# Side chains at the interface of a GemA minibinder

The target was the regulatory protein GemA: MALARGLLSKIHIARQQLGLQDDVYRQKLQAMFGKGSARDLNLRQAEQLLTEFKRLGWQPQPSKRAAGKPHNFSQLPAEVQVIEAQLAEMKLPWSYADKIAKQMFGVAKVAWLKKPEQLMAILAALHVEQEKRYLLAEVDRLCQGLGIEHPEQAAGLEQLPKGWRRQRPILKALVETLQAAADSKRR

The starting design was a 64-residue minibinder: QDIYEVLRKFAKDPKLNRLFLIAVGFLDLFDIPKSEIRSIVEELERLFGEGNEEAFREAYRALQ

Structure prediction before any mutation:
């Protein structure tokens, strides 16, 4: 039976947080289970691996999407329910919205905001983040189809500014340029 | 979406001139001769070049 995708992701995250090099990681898999890949572990073996990571110093973060969700959620304004729906769609924890509230309004919890316009500003910020992630994924897809590994190296006249992966105007321009190139090759 | 429309969009608005240069920098990705791309840039310069001379100077440098 194939290991659940979420558990495999947790193993990958733990390995990266521990800083295990690939050869050390694979040697440990072989020594503990006689396996070459975490994909071949059963559920028990995967939990044993995560326990071993904890012994080696991994401190799993309590990364629950629902962590910090207000206890009176159903009594809050409809805008808060829309924010939760957006977080769920993006697979982001409630604390992500609280961080935005602190940044924008100096308020530690979204649940403490009373004005609809403040709540709508948080929703707008989530939509901006969703768009950034979508555009960056589109850039990556187009680059892969065109055989480009590093788009910042392909910009021969002007190097892409640092942080371009989070700047919508640049991401939009890259998508448009790369899409035009892809369309040109299909003609 | 064709290359003329992409370049025109970015050349038309001086606030987008950085994006124009980025798009010109990707011209190697198109299966069009450099002379044809240069002709596009020359046409855009006739339309939008006044007040944008440095942007077009940099674009021509990329096409050399």

All structures and binding outcomes described here were predicted by computation, and none was measured.

The site lay near GemA's C-terminus, where a helix bearing Ile170, Ala173, Leu174 and Thr177 met a loop containing Leu157 and Leu160. The binder's second helix covered this largely nonpolar surface with Leu19, Leu21, Ile22, Ala23 and Phe26. Binder Lys9 and Arg18 formed salt bridges with GemA's Glu176 and Glu158, respectively.

Each variant was made from and compared with the template, meaning the best design so far.

## The nonpolar face of helix 2

The first variant combined Leu21 to Glu, Leu29 to Met and Ala62 to Val, and it ranked lower than the template. Leu21 in helix 2 and Ala62 in helix 4 had both rested against GemA's Leu157, while Leu29 had no consistent partner. The variant could not be placed reliably on the target. A charge beside a leucine may have been unfavorable, but the edits were not tested separately.

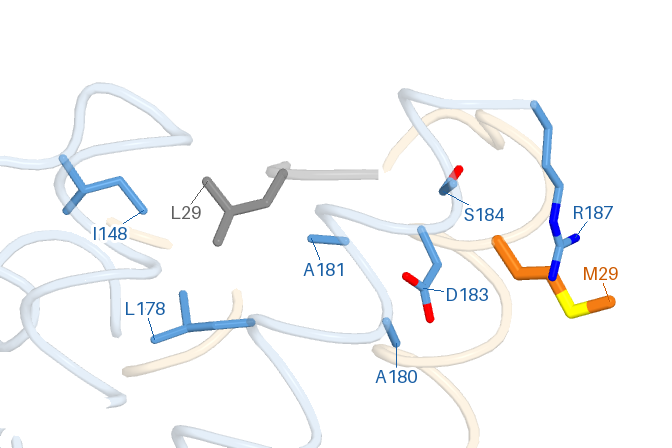
Leu29 to Met, overlaid on the template's pose near GemA's Ile148, Leu178 and Ala181, with the old side chain gray, the new one orange and target residues blue. Throughout, dashed lines are the polar contacts of just the one model drawn; the discussion ignores those that don't recur across predictions.

Leu21 to Ser with Phe30 to Leu gave a predicted loss. The original side chains had met target Leu157 and Ala181, respectively, and no dependable arrangement emerged for their replacements. Both edits reduced nonpolar surface, so either could have contributed.

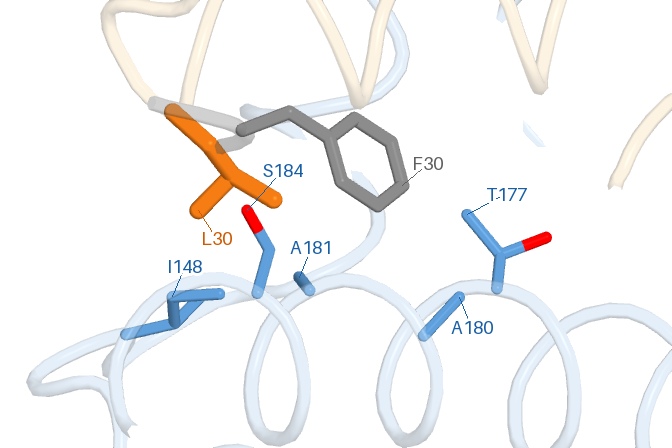
Phe30 to Leu, superimposed on the template's pose near GemA's Ile148, Thr177 and Ala181.

With Leu19 to Trp, Phe26 to Ser and Asp31 to Trp, the modelled interface deteriorated. Leu19 had contacted GemA's Ile170 and Ala173, and the loop residue Asp31 had grazed its Lys185. Phe26 had reached target Pro151, Ala154, Ala155, Leu174 and Thr177. Losing that well-surrounded ring was a plausible cause, although the variant's position was too uncertain to tell. The starting design remained the template.

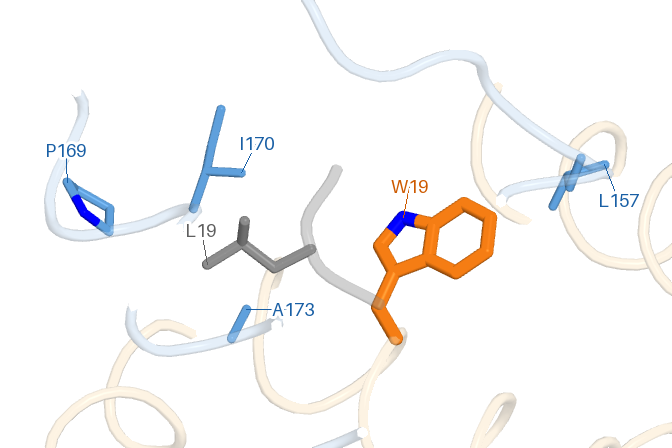
Leu19 to Trp, laid over the template's pose beside GemA's Pro169, Ile170 and Ala173.

## Along the target's loop and the adjoining helix

Asp2 to Ser, Asp28 to Lys and Ala62 to Ile together produced a large predicted gain, and this variant became the template. Local contacts explained little. Position 2 still skimmed target Ala180, position 28 still lacked a stable partner, and Ile62 only brushed target Gly156, whereas Ala62 had packed against Leu157.

Elsewhere, binder Ile3, Val6 and Ile22 gained packing on GemA's Ala181, Thr177 and Gln159, respectively. Arg18 lost its salt bridge, and Gln1 its backbone hydrogen bond to target Asp183. The edits may have helped the binder settle differently, but none could be credited individually.

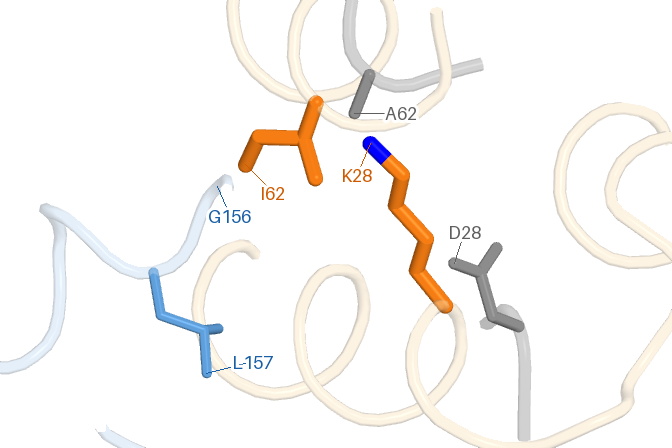
Ala62 to Ile and Asp28 to Lys, shown with GemA's Gly156 and Leu157.

A variant carrying Phe10 to Val, Arg18 to Lys and Ile22 to Thr ranked far lower. In helix 1, Val10 scarcely reached target Ala173, which the phenylalanine had covered, and Lys18 lost the arginine's contact with target Pro161. Ile22 had spanned GemA's Gln159, Leu160, Ile170 and Leu174. Threonine engaged only the loop, packing on Leu160 and Pro161 and hydrogen bonding to the Gln159 backbone. The binder shifted, and even a new salt bridge from Lys28 to target Glu158 apparently could not repay the lost packing.

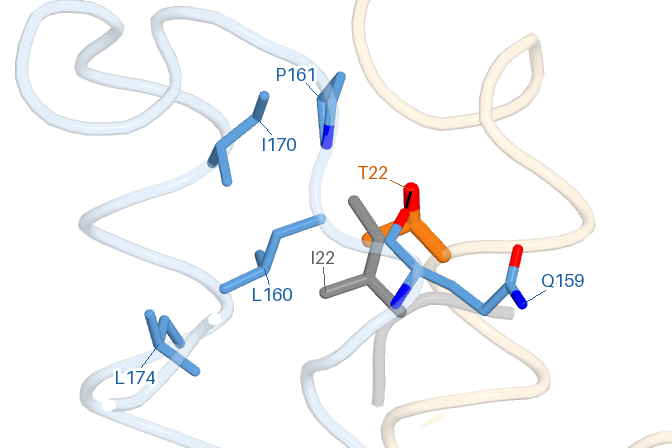
Ile22 to Thr among GemA's Gln159, Leu160, Pro161, Ile170 and Leu174.

Leu19 to Glu with Asp31 to Glu left the ranking essentially unchanged, so the template stayed. Glu19 kept the contact with target Ala173 but gave up Ile170, which binder Arg18 picked up, perhaps in compensation. Position 31 still only grazed target Lys185.

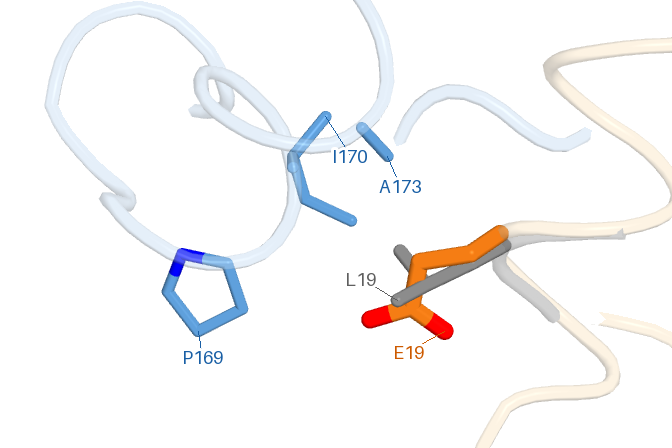
Leu19 to Glu beside GemA's Pro169, Ile170 and Ala173.

Leu21 to Tyr, made alone, caused a large predicted loss. Leucine had packed against GemA's Gln159 in this template, whereas tyrosine hardly met it. Neighboring Ile22 also lost target Ile170 and Leu174. The rigid, bulkier ring probably fitted poorly against the loop.

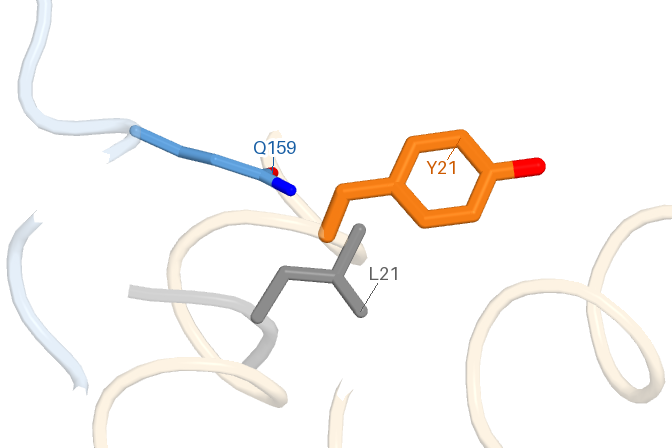
Leu21 to Tyr next to GemA's Gln159.

After Leu21 to Arg and Ala23 to Leu, the modelled interface deteriorated sharply. Leu21 had lain against target Gln159 and Ala23 against Thr177, but the variant had no trustworthy placement. Either the new charge or crowding where only a methyl group had sat could have been responsible.

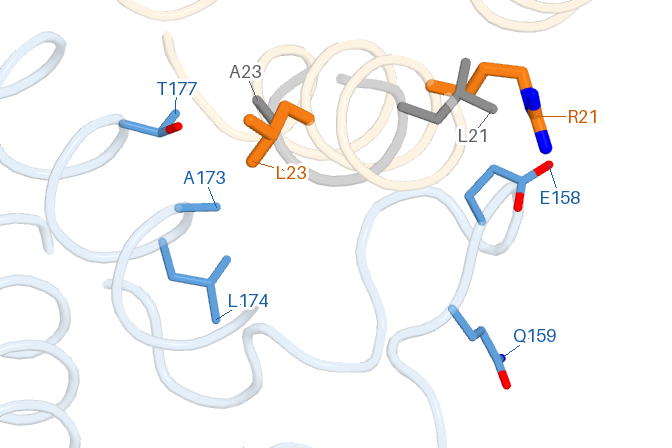
Ala23 to Leu and Leu21 to Arg, with GemA's Glu158, Gln159, Ala173, Leu174 and Thr177.

Gln1 to Ile paired with Ile22 to Leu ranked much lower. Gln1 had made only glancing contacts, while Ile1 packed on target Ala180 and formed a backbone hydrogen bond to Asp183. Leu22 retained GemA's Gln159 and Leu160 but missed Ile170 and Leu174, and binder Ile32 lost target Ala181. Leucine branches farther from the backbone than isoleucine, so shape at position 22 may have mattered, though the terminal edit could not be excluded.

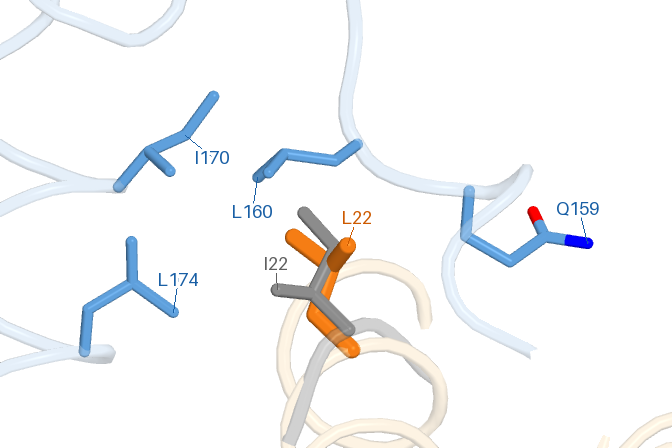
Ile22 to Leu amid GemA's Gln159, Leu160, Ile170 and Leu174.

## The end of helix 2 and the edge of helix 4

Asp31 to Gly and Glu58 to Arg improved the modelled interface, and both entered the template. Position 31 stayed in marginal contact with target Lys185. In helix 4, Arg58 merely brushed target Gln159, to which the glutamate had hydrogen bonded. Binder Phe30 gained packing on GemA's Ala182, and Ile62 on its Gly156. Glycine's backbone freedom or the removal of negative charge might have helped. Ile22 lost target Ile170 and Leu174 here too, so that change alone did not account for the earlier losses.

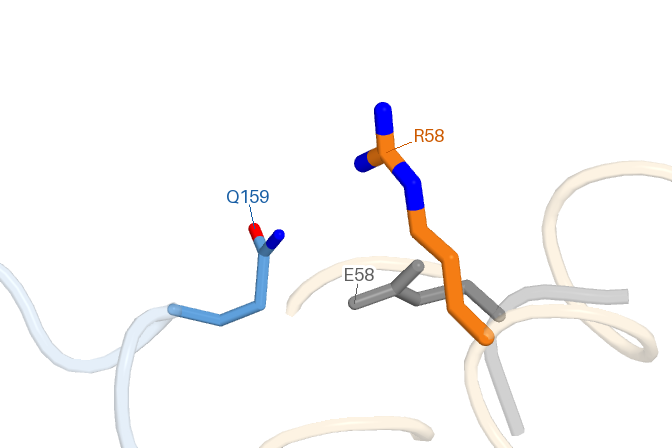
Glu58 to Arg beside GemA's Gln159.

The single edit Phe30 to Ala brought a predicted gain and was carried forward. The ring had contacted GemA's Leu146, Leu178, Ala181, Ala182 and Lys185. Alanine kept only the packing on Leu146 and the backbone hydrogen bond to Lys185. The contacts did not explain the gain, although the ring may have been crowded: touching more of a target need not mean fitting it better.

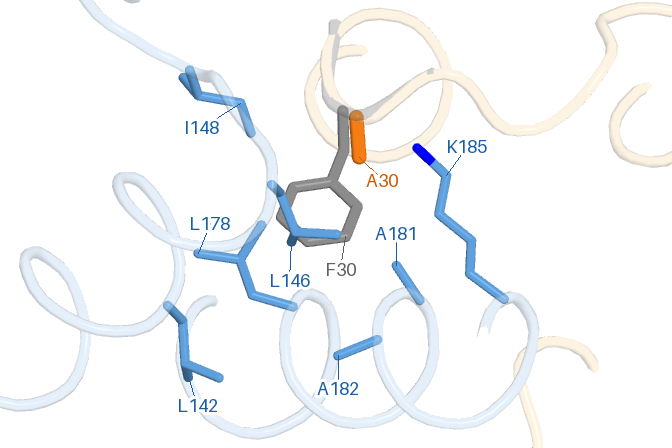
Phe30 to Ala, with GemA's Leu146, Leu178, Ala181, Ala182 and Lys185.

## Helix 1 and the start of helix 2

Arg18 to Leu ranked about level with the new template and was not kept. Its contact moved from target Pro161 to Gln159, a residue that gained a backbone hydrogen bond from binder Leu21 and lost its packing with Ile22. These exchanges seemed to cancel.

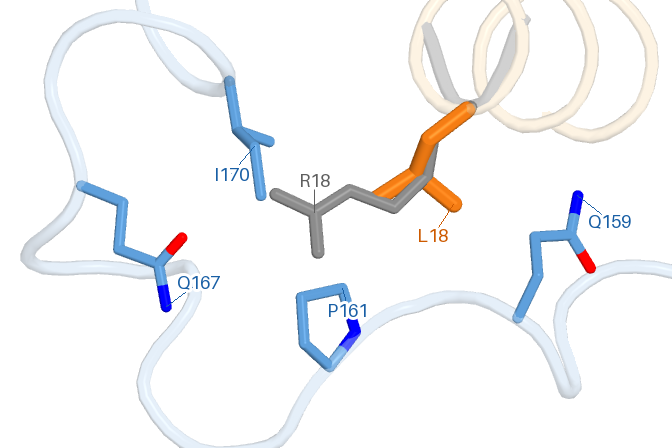
Arg18 to Leu near GemA's Gln159, Pro161, Gln167 and Ile170.

Ile3 to Trp made little predicted difference, leaving the template in place. Isoleucine had covered target Ala180 and Ala181, whereas tryptophan packed only on Ala180, and binder Ile32 lost target Lys185. This end of helix 1 appeared to accept bulk without profiting from it.

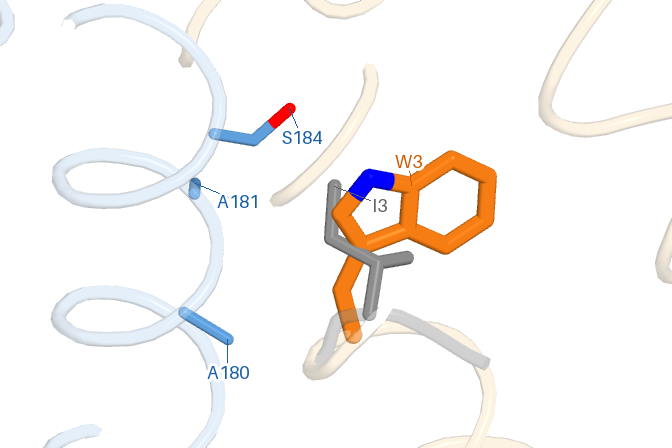
Ile3 to Trp alongside GemA's Ala180, Ala181 and Ser184.

Combining Arg18 to Leu with Glu36 to Asp and Arg58 to Lys left the modelled interface about as good as before, and the edits were not retained. Leu18 again traded target Pro161 for Gln159, which Ile22 released. In helix 3, the shorter Asp36 lost a faint contact with target Ser184, while position 58 still skimmed target Gln159. Both of these peripheral edits preserved charge, which may explain their tolerance.

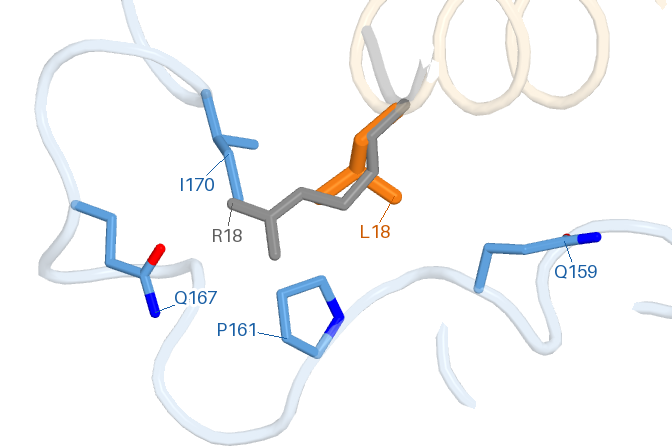
Arg18 to Leu in the combined variant, with GemA's Gln159, Pro161, Gln167 and Ile170.

Val6 to Phe with Ile22 to Thr led to a large predicted loss. Phe6 kept target Glu176 but lost Thr177. Thr22 held target Leu160 and hydrogen bonded to the Gly156 backbone, giving up Gln159 and Ile170. Other contacts rearranged: binder Phe26 exchanged target Leu160 for Ala154, and Leu29 and Ile62 lost GemA's Pro151 and Gly156, respectively. Threonine again seemed a poor substitute for nonpolar packing, although Phe6 may have shared responsibility.

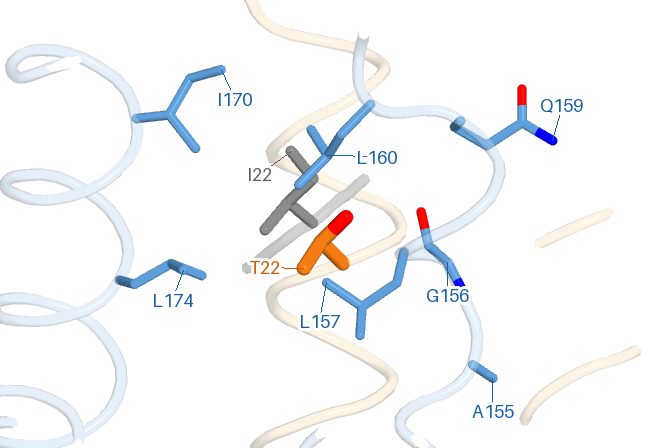
Ile22 to Thr, with GemA's Gly156, Gln159, Leu160 and Ile170.

## The whole interface

The best design overall was the template established by Phe30 to Ala, which also carried Asp2 to Ser, Asp28 to Lys, Asp31 to Gly, Glu58 to Arg and Ala62 to Ile. It ranked far higher than the start, and its interface was predicted with confidence.

Its sequence was: QSIYEVLRKFAKDPKLNRLFLIAVGFLKLAGIPKSEIRSIVEELERLFGEGNEEAFRRAYRILQ

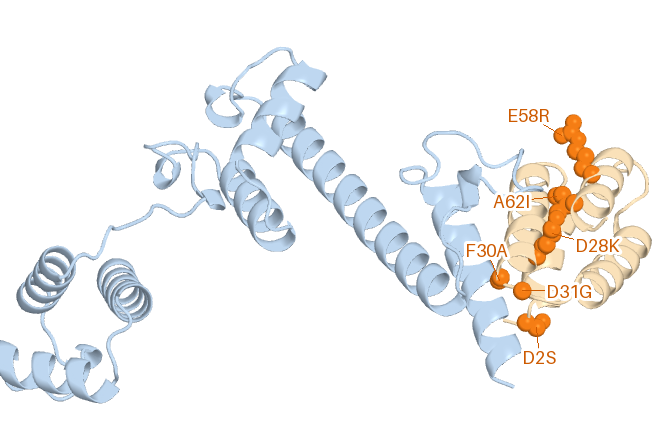
The final complex, with GemA pale blue, the binder pale orange and side chains that differ from the start as orange spheres.

The predictions favored a nonpolar helix 2 spanning GemA's loop and helices. At its center, Phe26 met target Pro151, Leu157, Leu160, Leu174 and Leu178, Ile22 met Gln159, Leu160 and Ile170, and Leu21 rested on Gln159. Binder Leu19, Ala23, Leu27, Leu29, Ile32 and Ile62 extended this surface. From helix 1, Ile3, Val6 and Phe10 lined the target helix, while Lys9 paired with its Glu176.

Alanine was preferred to phenylalanine at binder position 30. Variants that shed peripheral acidic residues also ranked higher, though those edits came in groups, and positions 3, 18 and 19 tolerated some substitution. The predictions argued against tyrosine at position 21. Less directly, through combined edits, they disfavored polar or charged residues there, replacing Ile22, enlarging Ala23 and removing the Phe26 ring.